# Reading a minibinder's interface, edit by edit

The target is a heterokaryon incompatibility domain-containing protein from leotiomyceta.

Target sequence: MMDTDQASCNGPERSFQVIDGEYRPRQSKIVIGRVVDILKDDYTIIYVANCISKDEVAQKVQEYQPDMLFSATMWTSEDAAEIEHAARFIRSDIKFYAIPFGLQVEKGPDAVVKHLLEQIPRLLG

Starting binder: SLKKAKQKAQEKALLKKNKPLLKKLMARVRKAVATGSKKKTKEAANDVQDDFYDFADKHRSVIKSKKFAYRLLMNFMKSLKKALQ

Computed backbone of the complex, before any changes:
Amino acid sequence: MMDTDQASCNGPERSFQVIDGEYRPRQSKIVIGRVVDILKDDYTIIYVANCISKDEVAQKVQEYQPDMLFSATMWTSEDAAEIEHAARFIRSDIKFYAIPFGLQVEKGPDAVVKHLLEQIPRLLG
Amino acid sequence: SLKKAKQKAQEKALLKKNKPLLKKLMARVRKAVATGSKKKTKEAANDVQDDFYDFADKHRSVIKSKKFAYRLLMNFMKSLKKALQ
């Protein structure tokens, strides 16, 4: 079975591949899974990989060529800037969003989901 | 004002609780680092992150501002980075 995704088949795609930087992969699946499910009527979002460290970002962006990268709320603004730079070096048009540092400590995990629901449509247009 | 003073007192009390919690959590991380096992170190680091978030959830009524949340998380992340060295 061929499993090559051809991004050029139909112009701008409603199917969007995302990766995240999060030290806790299990929490990534929970949060991103909720976002994917809630947005499913408007966007097809495919969560393809997690980066458990900054070192993995370049490798995963190269491997998956994702449309979007998020950095988790435990990643500082310096960490987020570093991984954004690394990702854009490989894919200059990648959509990047840094979830605010400390958001989950302040407001809990539901607030992280709400924040992504607000920001993802803005990034995808 | 009285409301501001009460909030600051609650934050100060929570920081006092947070300090011994962090010491206990980082002792676990340092113990894992000492084994030389990258797997045990990753597991310990993940476990203490979960425990930190449980602490934050338990005390959400005190954590009412971005500034205070940021302070708690920075304290945790600084301690964790040091324990992993």

Every structure and binding outcome here comes from computational prediction, and none is measured.

## 1. p.Asn46Gly

Binder Asn46, in helix 2, only grazes target Tyr23. With p.Asn46Gly, is predicted binding tightened or loosened?

Tightened, by the look of it, and this candidate becomes the baseline. Gly46 brushes target Tyr23, Arg24 and Pro25. Binder Lys42 gains a salt bridge to target Glu56 and binder Tyr53 a hydrogen bond to target Thr73, while binder Asp50 loses its bridge to target Arg24. Removing the side chain may let the helix settle differently.

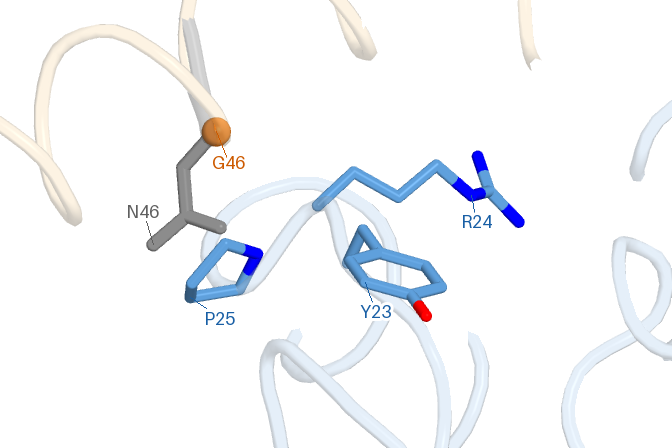
p.Asn46Gly near target Tyr23, Arg24 and Pro25 (blue), with the old side chain (gray) overlaid on the pose of the new residue (orange). Each close-up shows one of several predicted models, with close polar atoms joined by dashes; only those that persist from model to model count as bonds in the text.

## 2. p.Tyr53Glu and p.Met74Ile

Binder Tyr53 lies against target Arg24, Gln104 and Val105 and bonds to Thr73; binder Met74, in helix 3, meets target Phe101. Does predicted binding go up, go down or stay flat with these edits?

Down. Glu53 pairs with target Arg24 and hydrogen-bonds to Gln104, but sits near the like-charged Glu22. Ile74 still meets target Phe101. Repulsion and the missing ring may outweigh the new salt bridge, though neither edit is tested alone.

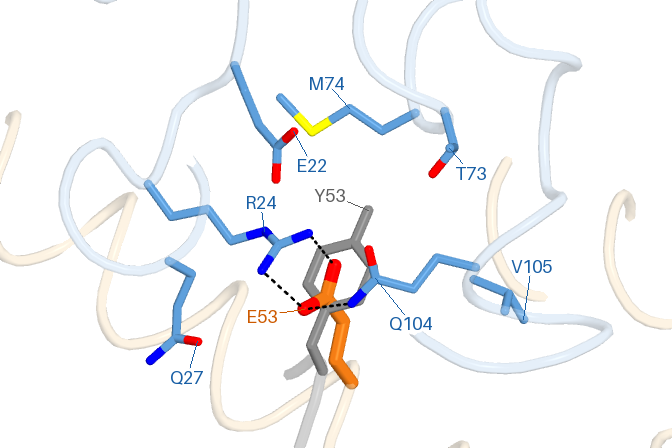
p.Tyr53Glu among target Glu22, Arg24, Gln104 and Val105.

## 3. p.Lys42Glu and p.Leu72Gly

Binder Lys42 touches target Ile52 and bridges to Glu56, near the target's Lys60; binder Leu72 skims target Val105. Is this candidate predicted to outperform the baseline?

No, it falls far short, and no reliable pose emerges. Reversing the charge could repel target Glu56, and glycine could destabilize helix 3.

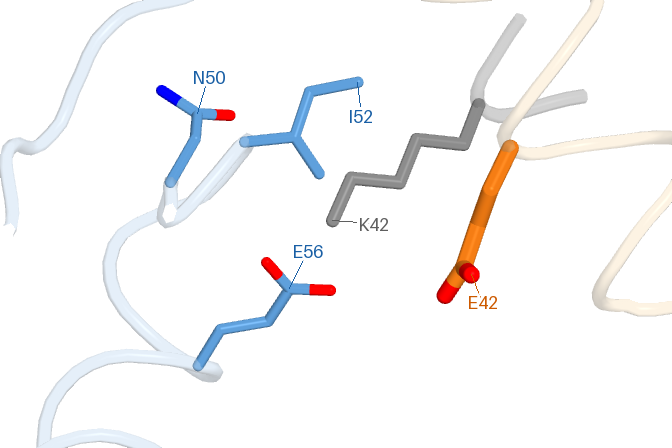
p.Lys42Glu beside target Asn50, Ile52 and Glu56.

## 4. p.Asp50Leu

Binder Asp50, in helix 2, contacts target Gln27 and forms a salt bridge with Arg26. Would you classify modelled binding after p.Asp50Leu as increased, decreased or unchanged?

Decreased. Leu50 rests on target Arg24 instead, and binder Tyr53 loses its bond to target Thr73. This arginine-bearing loop probably prefers a partner that can answer its positive charge.

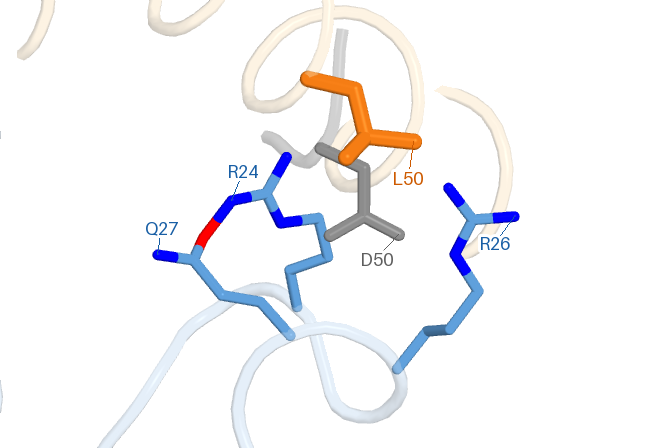
p.Asp50Leu with target Arg24, Arg26 and Gln27.

## 5. p.Gln49Ile and p.Lys64Ala

Binder Gln49, in helix 2, sits against target Tyr23, Arg24 and Met74; the binder's loop residue Lys64 has no lasting contact. How would these edits change predicted engagement with the target?

They strengthen it, and both join the baseline. Ile49 keeps target Arg24 and Met74, while Ala64 stays clear. Binder Tyr53 loses its bond to target Thr73, and binder Lys66 its packing against target Glu106. A hydrophobic side chain plausibly suits the target's methionine, but either edit could be responsible.

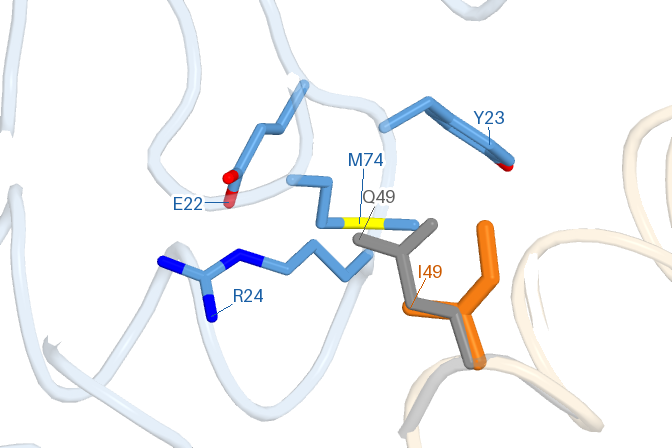
p.Gln49Ile beside target Tyr23, Arg24 and Met74.

## 6. p.Ala69Tyr

Binder Ala69, in helix 3, nestles against target Val105 and Glu106. Might you tell me whether p.Ala69Tyr makes a weaker binder?

Yes, far weaker by prediction, with no dependable placement on the target. Alanine's methyl group probably occupies a space too tight for an aromatic ring.

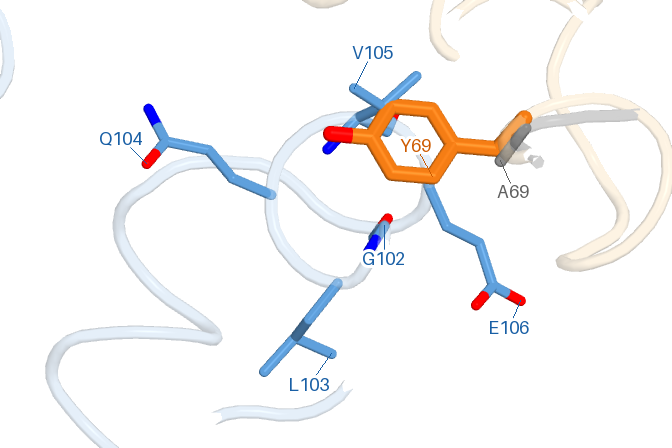
p.Ala69Tyr laid onto the earlier pose, near target Val105 and Glu106.

## 7. p.Asp50Ala and p.Leu73Phe

Binder Asp50 now touches target Arg24, bridges to Arg26 and hydrogen-bonds to the backbone of Arg26 and Gln27. Binder Leu73 sits among target Met74, Phe101 and Val105. With both edits, does predicted binding tighten or loosen?

It loosens greatly, and the pose becomes uncertain. Alanine cannot make aspartate's side-chain bonds, and phenylalanine may overfill leucine's space; their shares cannot be separated.

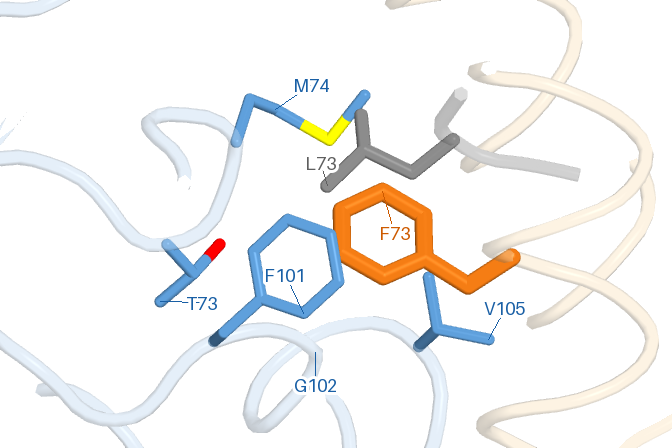
p.Leu73Phe among target Met74, Phe101 and Val105.

## 8. p.Ala45Tyr and p.Ile49Leu

In binder helix 2, Ala45 just reaches target Ile52, while Ile49 presses on target Arg24 and Met74. Up, down or flat: where does expected binding go?

Down. Tyr45 meets target Tyr23, Leu49 keeps both partners, and binder Tyr70 adds target Gly102, while binder Asp50 leaves target Arg24. These contacts do not readily explain the decline.

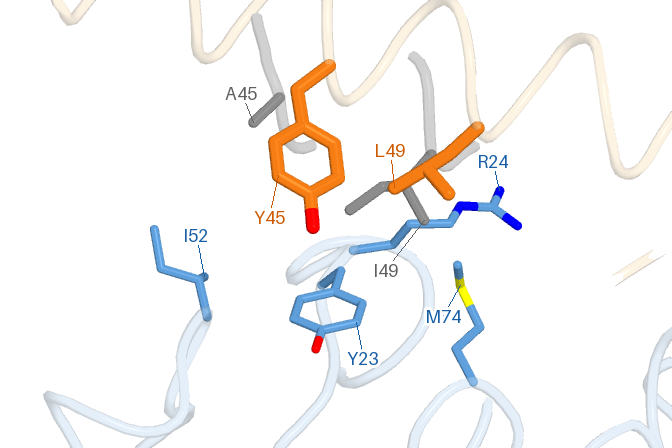
p.Ile49Leu and p.Ala45Tyr with target Tyr23, Arg24, Ile52 and Met74.

## 9. p.Tyr53Ile and p.Arg60Gln

Binder Tyr53 spans target Arg24, Gln27, Met74, Gln104 and Val105. Further along helix 2, Arg60 hydrogen-bonds to the backbone of target Gln104, Val105 and Glu106 and leans on Glu106 and Lys107. Is it fair to expect this candidate to beat the baseline?

No, it is predicted to do far worse, and its pose is unreliable. Isoleucine lacks the ring's breadth and glutamine lacks arginine's reach and charge, so two anchors may be lost together.

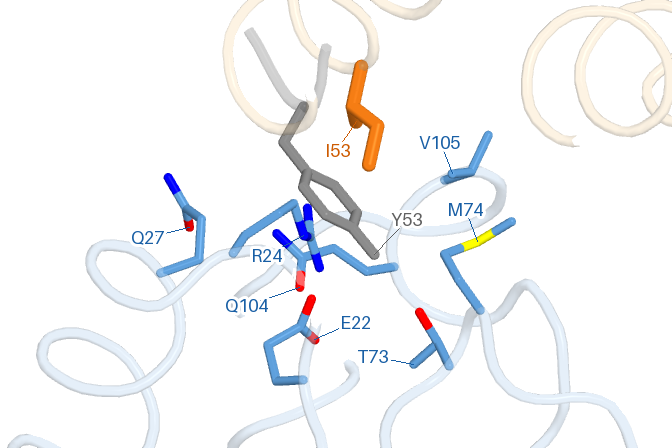
p.Tyr53Ile among target Arg24, Met74, Gln104 and Val105.

## 10. p.Tyr53Thr and p.Arg60Trp

The same binder residues, both holding the target around Gln104 and Val105, now become a small polar residue and a large aromatic one. Is computed binding increased, decreased or unchanged?

Sharply decreased, again without a trustworthy pose. Threonine presumably covers too little surface, and tryptophan, for all its bulk, cannot reproduce arginine's fan of hydrogen-bond donors.

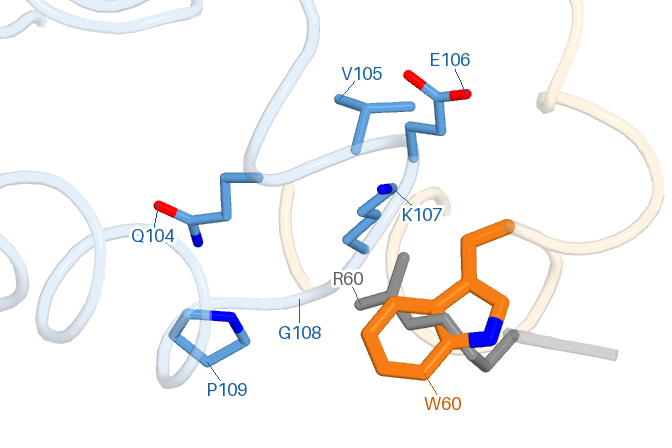
p.Arg60Trp beside target Gln104 through Pro109.

## 11. p.Tyr53Gly

Here binder Tyr53 alone changes, giving up the ring that reaches from target Arg24 to Met74 and Val105. How would that alter modelled engagement?

It weakens it. The binder shifts, and Gly53 only brushes target Arg24. Binder Asp57 bridges to that arginine and binder Lys66 reaches target Phe101 and Gly102, but binder Lys42, Ile49 and Asp50 lose contacts. The ring seems to help seat the whole interface.

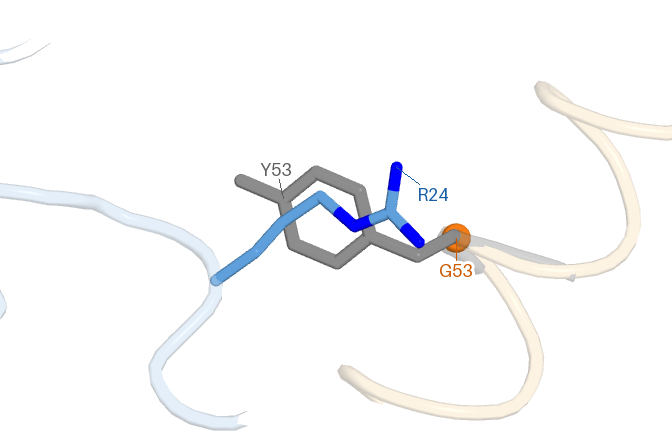
p.Tyr53Gly near target Arg24, with the old binder laid onto the new pose.

## 12. p.Asp50Met

Binder Asp50 holds the target's Arg24, Arg26 and Gln27. Could you say whether p.Asp50Met weakens the binder?

Yes, the prediction is weaker. Met50 scarcely reaches target Arg24, and the bridge from binder Lys42 to target Glu56 disappears. As with leucine, a nonpolar side chain appears a poor substitute for aspartate's charge and hydrogen bonds.

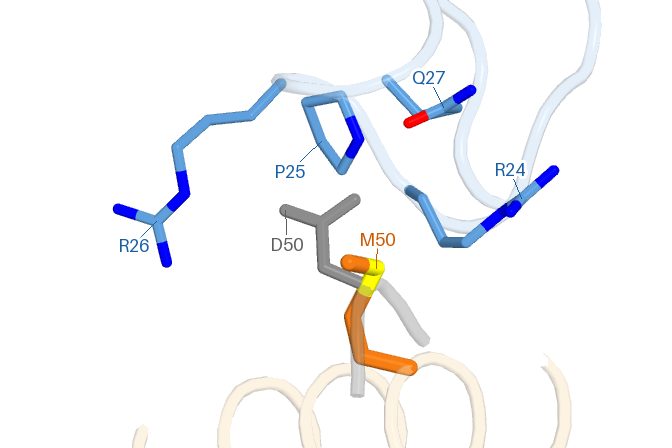
p.Asp50Met beside target Arg24 through Gln27.

## 13. p.Gly46Asn and p.Tyr70Glu

Binder Gly46 lightly touches target Tyr23, Arg24 and Pro25; binder Tyr70, in helix 3, rests on target Phe101. With asparagine restored and glutamate introduced, is predicted binding tightened or loosened?

Tightened, it appears, and both edits enter the baseline. Asn46 grazes target Tyr23, and Glu70 still lies against target Phe101. Binder Leu72 now packs against target Val105, although binder Lys42 loses its salt bridge and binder Asp50 leaves target Arg24. Helix 3 may sit more snugly. Neither edit is isolated, but glycine's earlier advantage may depend on its surroundings.

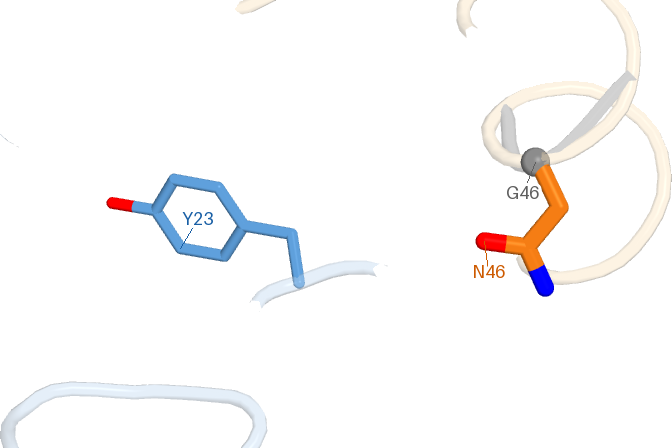
p.Gly46Asn near target Tyr23, with the old binder laid onto the new pose.

## 14. p.Glu70Phe

Binder Glu70 adjoins the ring of target Phe101. Does p.Glu70Phe send predicted binding up or down, or leave it flat?

Down. Phe70 touches target Phe101 and Gly102, and binder Lys66 regains packing against target Glu106. However, binder Leu72 parts from target Val105, and binder Met77 from target Tyr23. A ring here may gain local contact at the expense of the rest of helix 3.

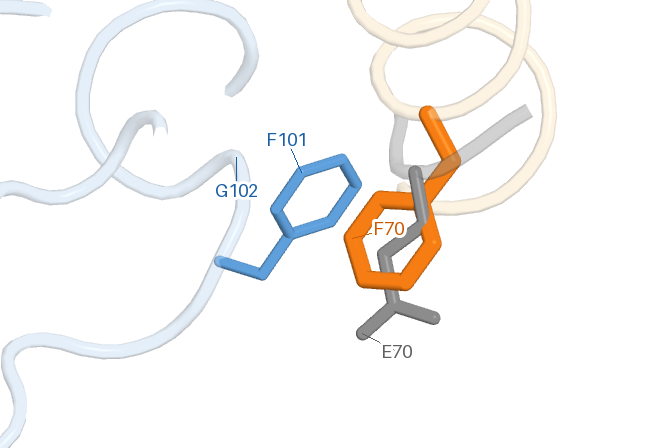
p.Glu70Phe with target Phe101 and Gly102.

## 15. p.Lys42Met and p.Met74Tyr

Binder Lys42 now merely skims target Ile52, and binder Met74 touches target Phe101. Would you say this candidate outperforms the baseline?

No, predicted performance is on par, so the baseline stays. Met42 finds no consistent partner, and Tyr74 keeps target Phe101. Both positions seem tolerant here, unless opposing effects cancel.

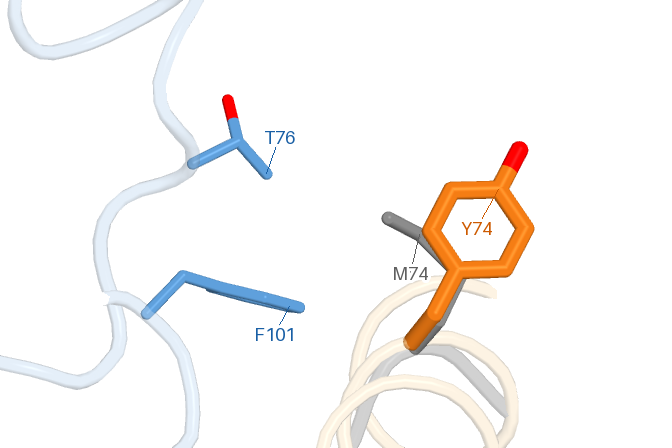
Binder edit p.Met74Tyr beside target Thr76 and Phe101.

## 16. p.Lys66Tyr

Binder Lys66, in helix 3, hydrogen-bonds through its backbone to target Glu106. Is expected binding increased, decreased or unchanged by p.Lys66Tyr?

Greatly decreased. Yet Tyr66 keeps that bond, contacts target Pro100, Gly102 and Glu106, and bonds to the backbone of Phe101. The contacts leave this result unexplained, a reminder that more of them need not mean a better design.

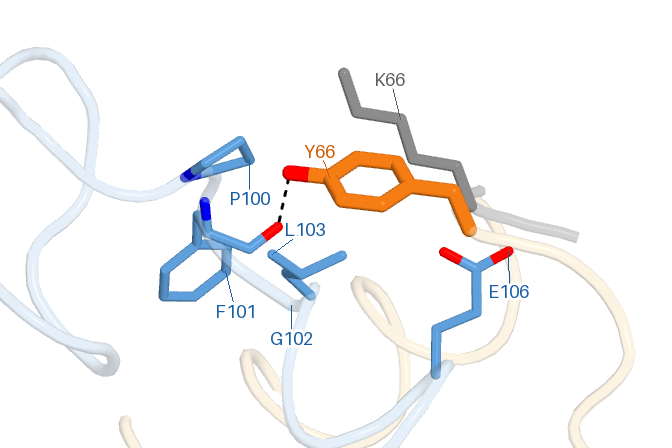
p.Lys66Tyr among target Pro100, Phe101, Gly102 and Glu106.

## 17. p.Lys42Leu and p.Leu73Ser

Binder Lys42 lies at the edge of target Ile52, while binder Leu73 joins target Met74, Phe101 and Val105. What would these edits do to predicted engagement?

They weaken it. Leu42 settles on target Ile52, but Ser73 retains only target Phe101. Binder Asn46 and Asp50 pick up target Arg24, and binder Phe52 replaces Ile49 against target Met74. Serine probably underfills this hydrophobic patch, though the paired edit leaves that uncertain.

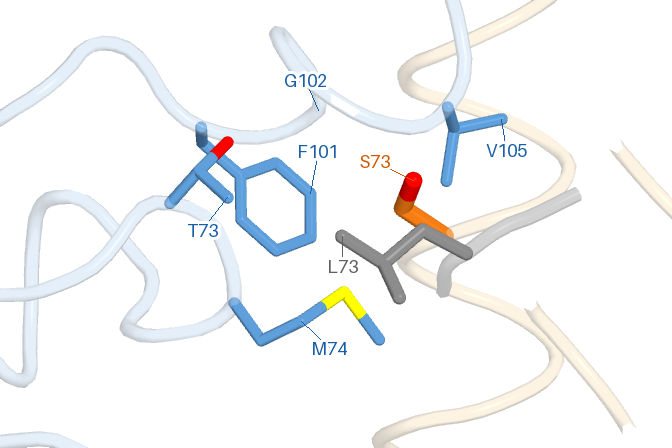
p.Leu73Ser among target Met74, Phe101 and Val105.

## 18. p.Arg60Lys and p.Glu70Tyr

Binder Arg60 grips the target backbone from Gln104 to Glu106, and binder Glu70 meets target Phe101. Might these edits make a weaker binder?

Yes, much weaker in the model, and in a different pose. Lys60 makes no lasting contact; Tyr70 touches target Met74, Thr76 and Phe101 and hydrogen-bonds to Asp79. Since earlier baselines accommodate Tyr70, suspicion falls on losing arginine, whose branched tip can donate bonds across a wider span than lysine's.

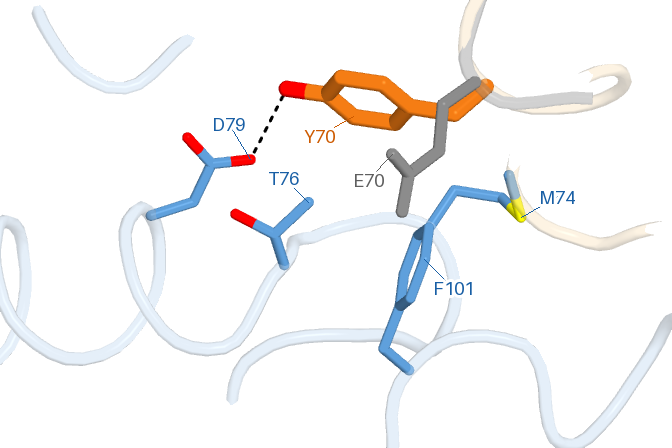
p.Glu70Tyr near target Met74, Thr76, Asp79 and Phe101, with the old binder laid onto the new pose.

## What the predictions favor

The best design is candidate 13, predicted to bind far better than the start. It carries p.Gln49Ile, p.Lys64Ala and p.Tyr70Glu, with position 46 back to asparagine.

Final binder: SLKKAKQKAQEKALLKKNKPLLKKLMARVRKAVATGSKKKTKEAANDVIDDFYDFADKHRSVIASKKFAERLLMNFMKSLKKALQ

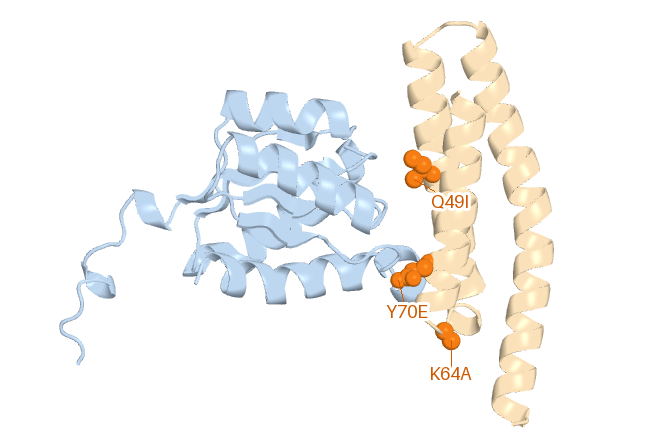
The final complex, with the target pale blue, the binder pale orange and side chains that differ from the start as orange spheres.

The predictions favor a fitted hydrophobic surface over target Met74, Phe101 and Val105. The binder supplies it through Ile49, Phe52, Tyr53 and Ala56 in helix 2, Ile63 in the loop, and Ala69, Leu72, Leu73, Met74, Phe76 and Met77 in helix 3.

Among the binder residues tried, they favor a broad ring at 53, a small side chain at 69, lysine over tyrosine at 66 and glutamate over phenylalanine at 70. Paired edits also suggest isoleucine at 49, a medium aliphatic residue at 73 and arginine at 60 to hold the target backbone. Aspartate at 50 fares better than nonpolar replacements, although it is not a steady contact in the final complex.

They argue against crowding position 69, trimming 53, resizing 73, replacing Arg60, or adding aromatic rings simply to touch more of the target.